Biochemist: The target is a chemotaxis protein from Methylobacterium, or possibly one domain of it: MGDGYKLDPPFTLSCPECSGTMHRTATGTMVQYRCHIGHILTGAAMLEAQANVLEMRLGSVLSLLNERAELCRQLSEGVMAQGQDPATLEAARKEALQRAETIRALLESDWAQPDPKLGLF

The starting design is a 67-residue minibinder: FEAMLARMSFHGLWMFYLLVRFPARRVKRRIENEGGSDEDYRLYARLEAQAAAIKRAIDRIWDRQHQ

Computed backbone of the complex, before any changes:
Amino acid sequence: MGDGYKLDPPFTLSCPECSGTMHRTATGTMVQYRCHIGHILTGAAMLEAQANVLEMRLGSVLSLLNERAELCRQLSEGVMAQGQDPATLEAARKEALQRAETIRALLESDWAQPDPKLGLF
Amino acid sequence: FEAMLARMSFHGLWMFYLLVRFPARRVKRRIENEGGSDEDYRLYARLEAQAAAIKRAIDRIWDRQHQ
């Protein structure tokens, strides 16, 4: 064994629905997480809820990046109409569009599913 | 349905897409793991058709912005 087997303490997890601290209980192979306002989730339910919240938040980021690109486009038109150089605004527009493409690719990937035989229900 | 989608913002469309996709994934997993009732198959087909329509509306906005 030696001294090479070292584990950090478990992180305290947040409830995906309310952001409150979860209390973990384990009875045999059953693991449950409970927040102070009464949400009770199995491990599988935690994974699903986290994935759903992650997708919702990534969708919000994607939408804001698209809006940022449109803002840059509008500002670019305005400065060109005033005889000014839009180059830095066009660069910012391209940056926002490229970052939006990355976020969309994440949203279109599937989440790995845990083996149902693990009994995380 | 398509007329409603044409009036929605990109953000609204993406949120609606996710709200349809989440239950679609759940029903699909139930069908695959436990066998599906006729009602489950009809529900899944409806949700997938809705998701496809929402995705097309998303892509129309996306393609205009990301040319």

Where do they meet?

Structural biologist: On a mostly helical face of the target. The binder's helix 2 lays Phe10, Trp14, Met15, Leu18 and Phe22 along a strip that includes the target's Met56, Leu62 and Leu107. Helix 3 runs past the target's Leu97, Glu101, Arg104 and Glu108. The structures and shifts in binding described here are all predictions, not measurements.

Biochemist: Each change is made to the best design so far. What does W62Q do?

Structural biologist: It is expected to give a much weaker binder. Trp62, on the binder's helix 3, rests against the target's Leu62, Ala100, Glu101 and Arg104. With glutamine, no reliable complex emerges, probably because a small polar amide cannot replace that broad ring.

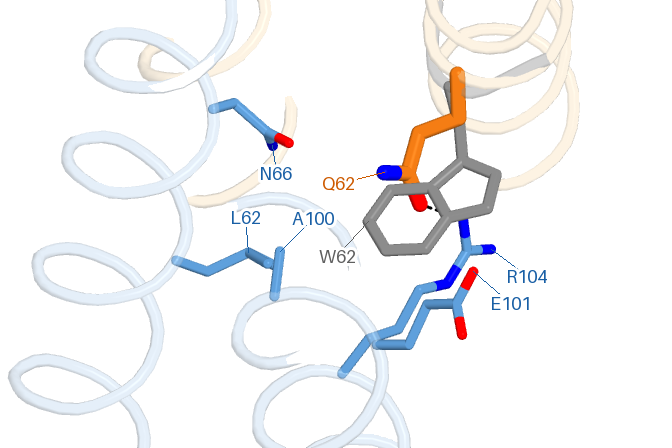
W62Q, with the old side chain in gray, the new in orange, and the target's Leu62, Ala100, Glu101 and Arg104 in blue. The close-ups each come from a single predicted structure, whose polar contacts are dashed; the description keeps to bonds found in a majority of the models.

Biochemist: And F10Q+R26A+R29D, all on helix 2?

Structural biologist: Expect a much weaker binder. Originally Phe10 touches the target's Leu62, Ser63 and Asn66, Arg26 grazes its Glu48, and Arg29 hydrogen-bonds to its Gln113. The variant cannot be placed with confidence. Losing positive charge near an acidic surface may hurt, but no single change can be blamed.

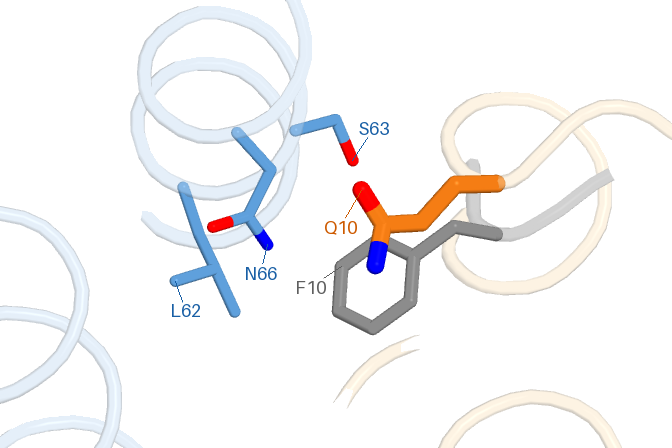
F10Q beside the target's Leu62, Ser63 and Asn66.

Biochemist: What about D59M?

Structural biologist: That design is expected to be a weaker binder. Asp59 on helix 3 forms a salt bridge with the target's Arg104. Methionine still touches that arginine but cannot pair with its charge, which likely explains the decline. The binder's Trp14 also loses contact with it.

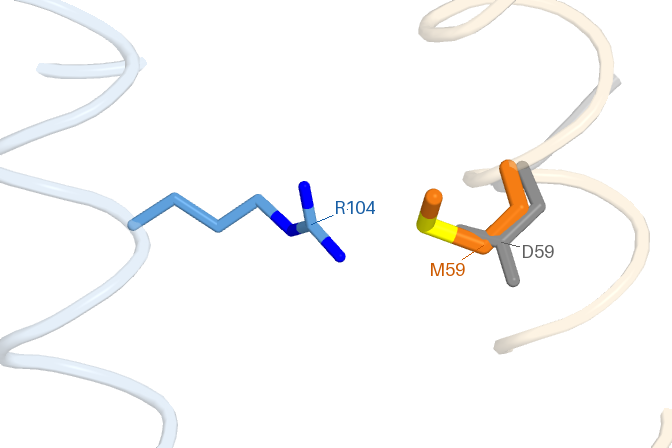
D59M next to the target's Arg104.

Biochemist: How does L19K fare?

Structural biologist: It is expected to make a stronger binder, and it is carried forward. Leu19 on helix 2 has no consistent partner, whereas lysine lies against the target's Met56, presumably using the hydrocarbon stretch beneath its charged tip. The binder's Leu18 and Arg21 also reach the target's Leu107, although Phe22 trades some contacts away.

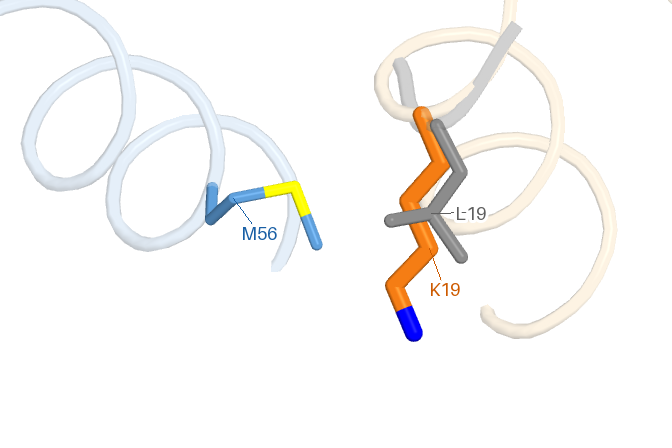
L19K with the target's Met56.

Biochemist: With Lys19 in place, what does K55E do?

Structural biologist: A weaker binder is expected. The binder's Lys55, on helix 3, pairs with the target's Glu108 while sitting near its positive Arg104. Glutamate gains no bridge to Arg104 here and puts a negative charge beside Glu108, so an attraction seems to become a repulsion.

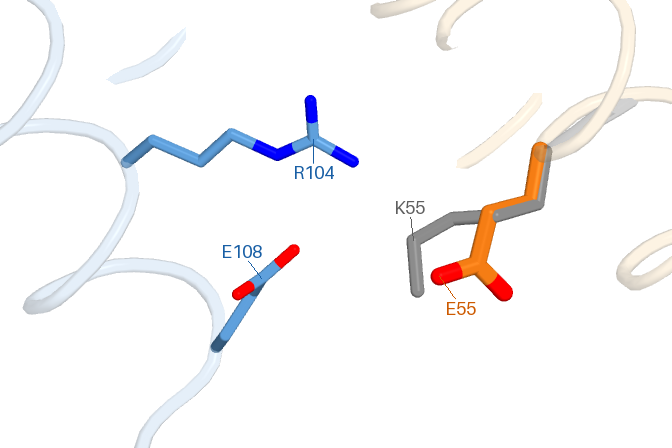
K55E near the target's Arg104 and Glu108.

Biochemist: And R25Y?

Structural biologist: This one is expected to be a much weaker binder. Arg25 on helix 2 forms salt bridges with the target's Glu55 and Asp110. Tyrosine finds no lasting contact, suggesting that this acidic patch calls for a positive charge.

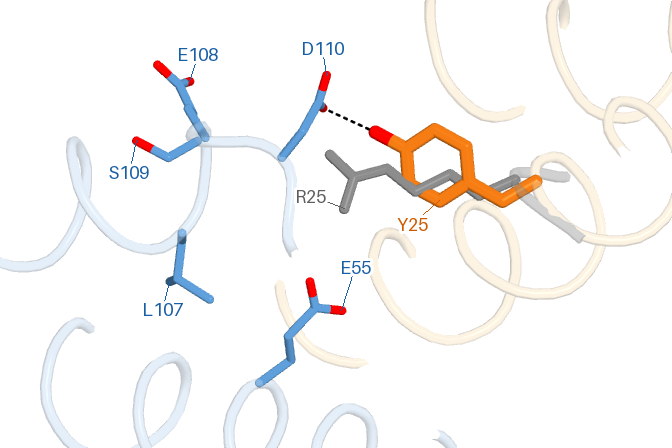
R25Y among the target's Glu55, Glu108 and Asp110.

Biochemist: What happens with W62V?

Structural biologist: The expectation is a much weaker binder. Tryptophan's packing against the target's Leu62, Ala100, Glu101 and Arg104 gives way to an uncertain complex. Since valine is nonpolar and fails as glutamine does, the ring's size and shape probably matter.

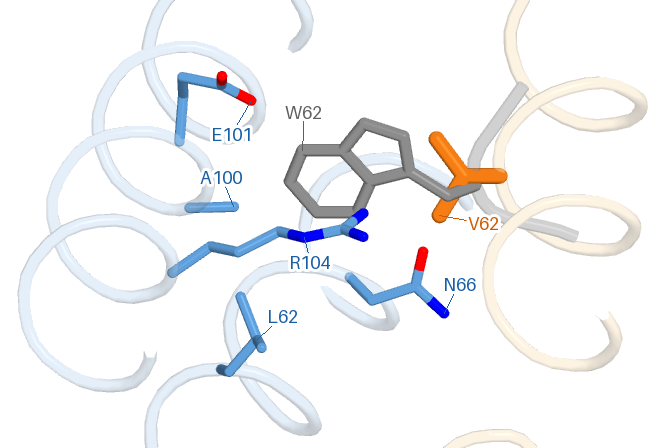
W62V facing the target's Leu62, Ala100, Glu101 and Arg104.

Biochemist: How about K19M?

Structural biologist: It is expected to yield a weaker binder. Methionine does not keep lysine's contact with the target's Met56, and the binder's Leu18 and Arg21 let go of the target's Leu107. Leucine also fails to engage, so a nonpolar chain alone appears insufficient.

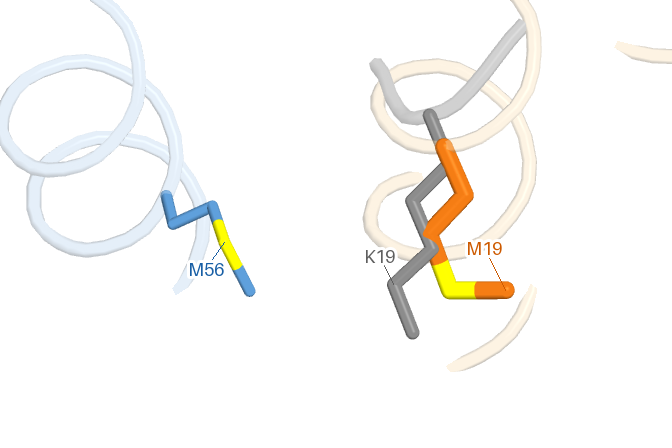
K19M beside the target's Met56.

Biochemist: What comes of W14Y?

Structural biologist: A much weaker binder is the expected result. Trp14 on helix 2 contacts the target's Leu62, Arg104 and Leu107. Tyrosine keeps both leucines and adds the target's Gly59, but misses Arg104, while the binder's His11, Leu18 and Lys19 lose contacts. The smaller ring may seat the helix differently.

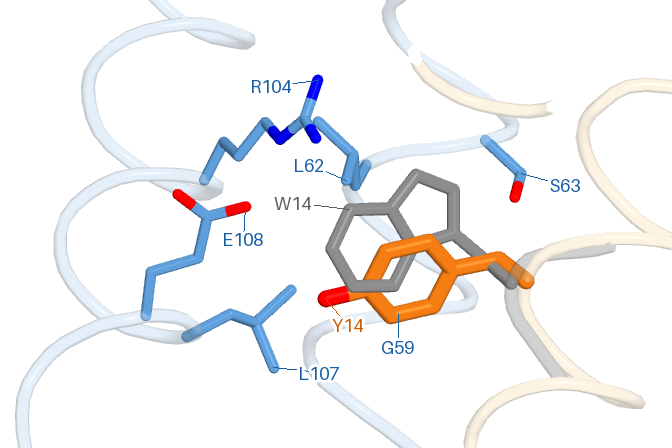
W14Y with the target's Gly59, Leu62, Arg104 and Leu107.

Biochemist: And D59P?

Structural biologist: That is expected to be a far weaker binder. The aspartate that pairs with the target's Arg104 is gone, and no convincing arrangement is found. Proline lacks a backbone amide hydrogen, so it may also distort helix 3.

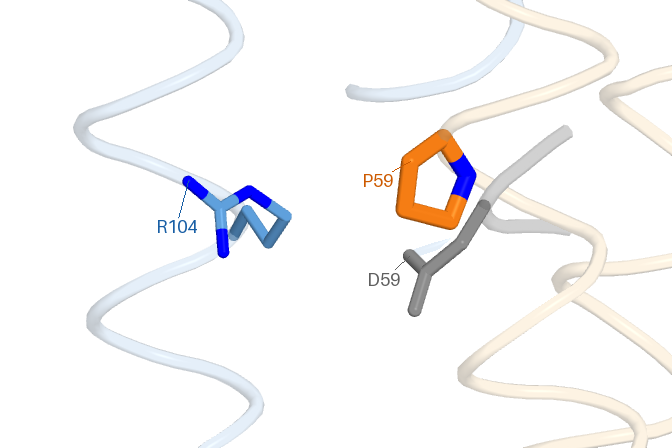
D59P near the target's Arg104.

Biochemist: What does F10N do?

Structural biologist: It is expected to produce a stronger binder, so Asn10 joins Lys19. Phenylalanine's packing against the target's Leu62, Ser63 and Asn66 is replaced by a hydrogen bond to Asn66. A small amide may suit this partly polar spot, though contacts also shift elsewhere.

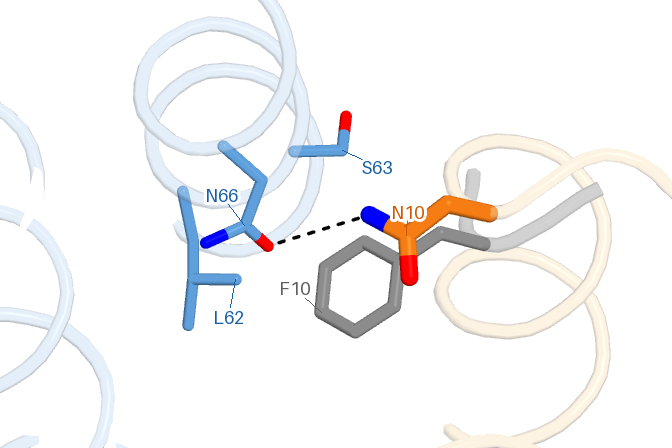
F10N alongside the target's Leu62, Ser63 and Asn66.

Biochemist: What about N33R+D59N+H66R?

Structural biologist: Together they are expected to give a much weaker binder. Beforehand, Asn33 on helix 2 has no regular partner, Asp59 pairs with the target's Arg104, and His66 on helix 3 meets its Leu97 and Glu101. The new complex is too uncertain to read. Neutralizing Asp59 is a plausible cause, but it is not isolated.

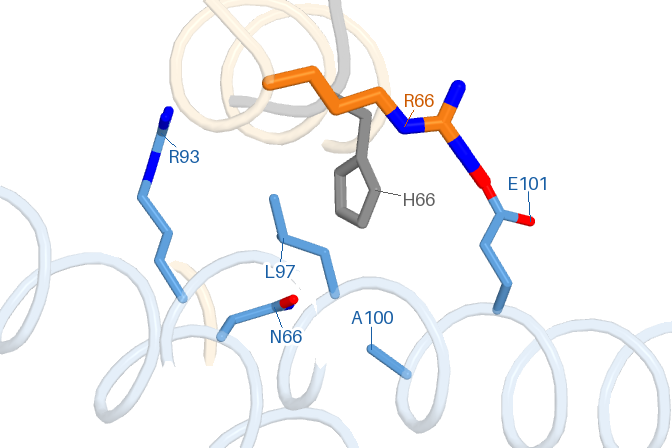
H66R amid the target's Asn66, Arg93, Leu97 and Glu101.

Biochemist: And N10F+K19M+H66R?

Structural biologist: Expect a weaker binder than the best design so far. Arg66 gains a salt bridge to the target's Glu101, but Phe10 swaps the hydrogen bond to its Asn66 for packing, and Met19 loses its Met56. Those last two residues each fare worse in single comparisons, so they may outweigh any benefit from arginine.

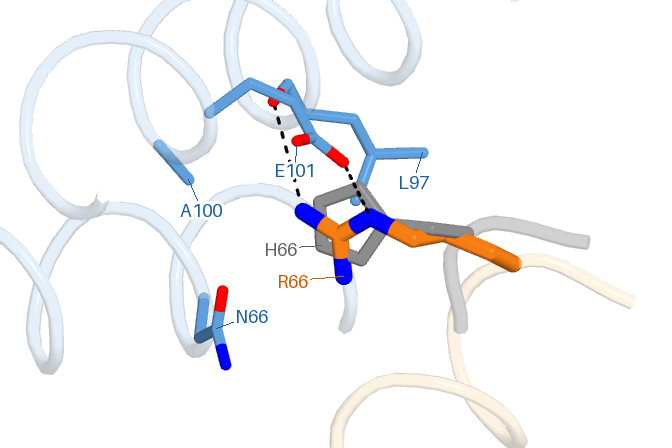
H66R with the target's Leu97, Ala100 and Glu101.

Biochemist: How does F22Q+K55E+H66R turn out?

Structural biologist: This design is expected to be a stronger binder, and all three changes stay. On helix 2, Phe22 lies against the target's Glu48, Ala51 and Asn52, whereas Gln22 hydrogen-bonds to the target's Glu55 and Asn52 backbone. The binder's position 55 switches its salt bridge from the target's Glu108 to Arg104. Arg66 keeps histidine's hold on the target's Leu97 and adds a bridge to its Glu101. Better polar pairing probably helps, but the credit belongs to the set, especially as K55E alone is unfavorable in an earlier design.

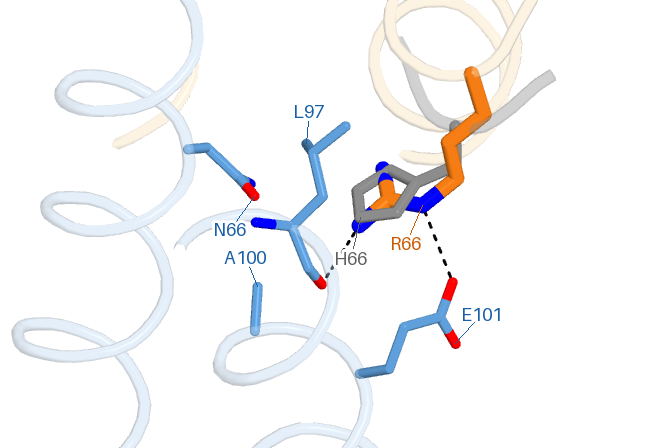
H66R beside the target's Asn66, Leu97 and Glu101.

Biochemist: From there, what does R29M do?

Structural biologist: It is expected to leave a much weaker binder. Arg29 on helix 2 now bridges to the target's Glu48 and Asp110 and touches its Gln113. Methionine retains only the Gln113 contact, which points to charge as the missing ingredient.

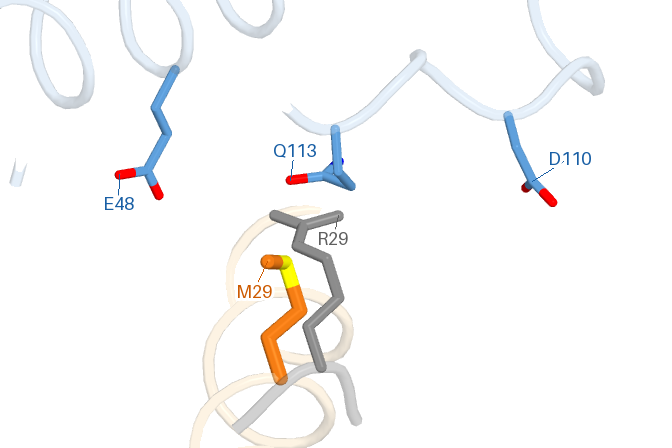
R29M near the target's Glu48, Asp110 and Gln113.

Biochemist: And Q22V?

Structural biologist: A far weaker binder is expected. Valine cannot make glutamine's hydrogen bonds to the target's Asn52 and Glu55, and its placement is unresolved. Phenylalanine is tolerated earlier, so valine's short reach or poorer fit to a helix may matter beyond the lost polarity.

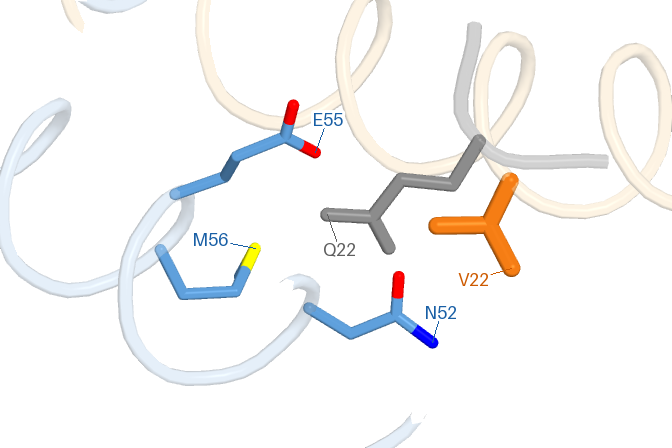
Q22V with the target's Asn52, Glu55 and Met56.

Biochemist: What about M15A+R26K+R29P?

Structural biologist: That combination is expected to be a much weaker binder. Before these helix 2 changes, Met15 covers the target's Met56, Gly59 and Ser60, both arginines pair with its Glu48, and Arg29 also reaches its Asp110. Afterward there is no trustworthy complex. Lost packing, lost salt bridges and a proline kink could each contribute.

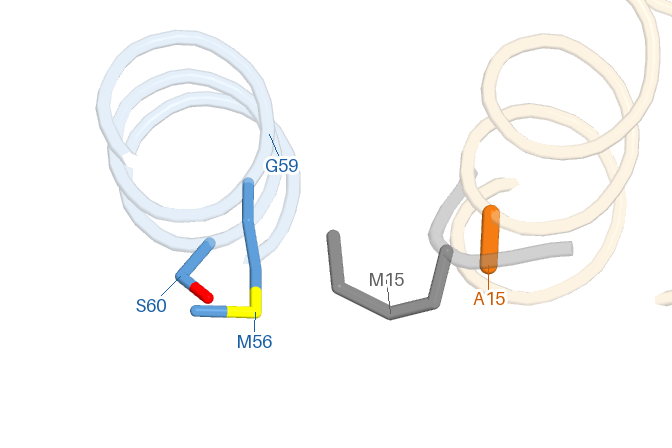
M15A facing the target's Met56, Gly59 and Ser60.

Biochemist: How does D59G fare?

Structural biologist: It is expected to make a much weaker binder. Glycine has no side chain to pair with the target's Arg104, and its flexibility may loosen helix 3. No dependable bound structure is available to separate those explanations.

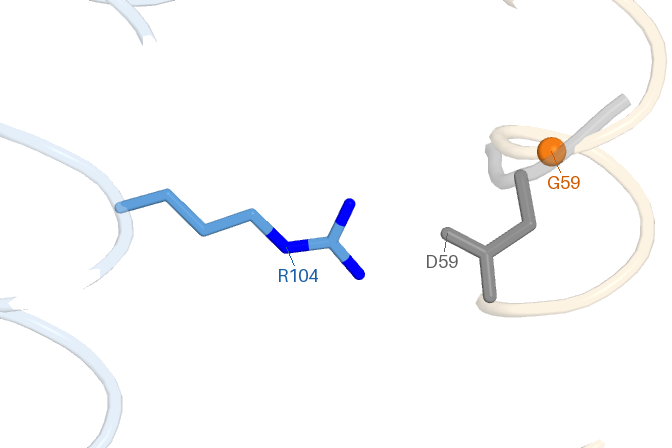
D59G, laid onto the earlier design's pose, beside the target's Arg104.

Biochemist: Which design is best overall?

Structural biologist: The one carrying F10N+L19K+F22Q+K55E+H66R, which is expected to be a much stronger binder than the start. Its sequence is: FEAMLARMSNHGLWMFYLKVRQPARRVKRRIENEGGSDEDYRLYARLEAQAAAIERAIDRIWDRQRQ

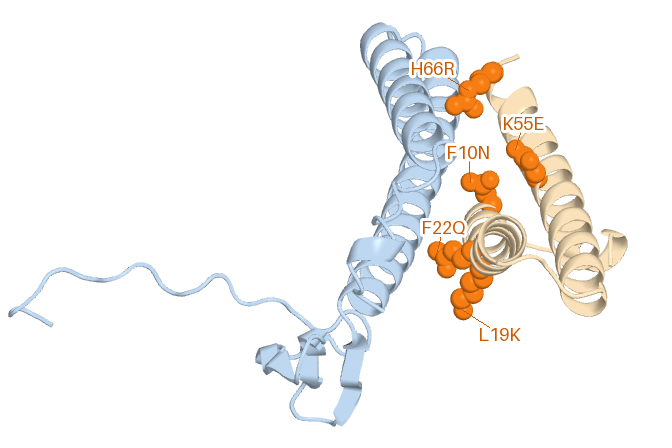
The whole final complex, with the target in pale blue, the binder in pale orange, and side chains that differ from the start as orange spheres.

Biochemist: So what does this target want from a binder?

Structural biologist: The predictions favor large aromatic rings surrounded by matched charges. Tryptophans at binder positions 14 and 62 cover the target's Leu62 and Arg104, and the binder's Asp59 pairs with that same arginine. Arginines at binder positions 25 and 29 serve the acidic patch formed by the target's Glu48, Glu55 and Asp110.

Around those anchors, they favor Lys19 against the target's Met56, and asparagine at binder position 10, although its hydrogen bond is absent from the final design, so contacts do not fully explain that preference. The binder's Gln22, Glu55 and Arg66 are favored as a group, supplying hydrogen bonds and salt bridges.

They argue against shrinking either tryptophan, removing the charge at binder positions 25, 29 or 59, putting valine at 22, or placing proline or glycine at the helical contacts tried. Reversing the charge at binder position 55 is supported only alongside its companion changes.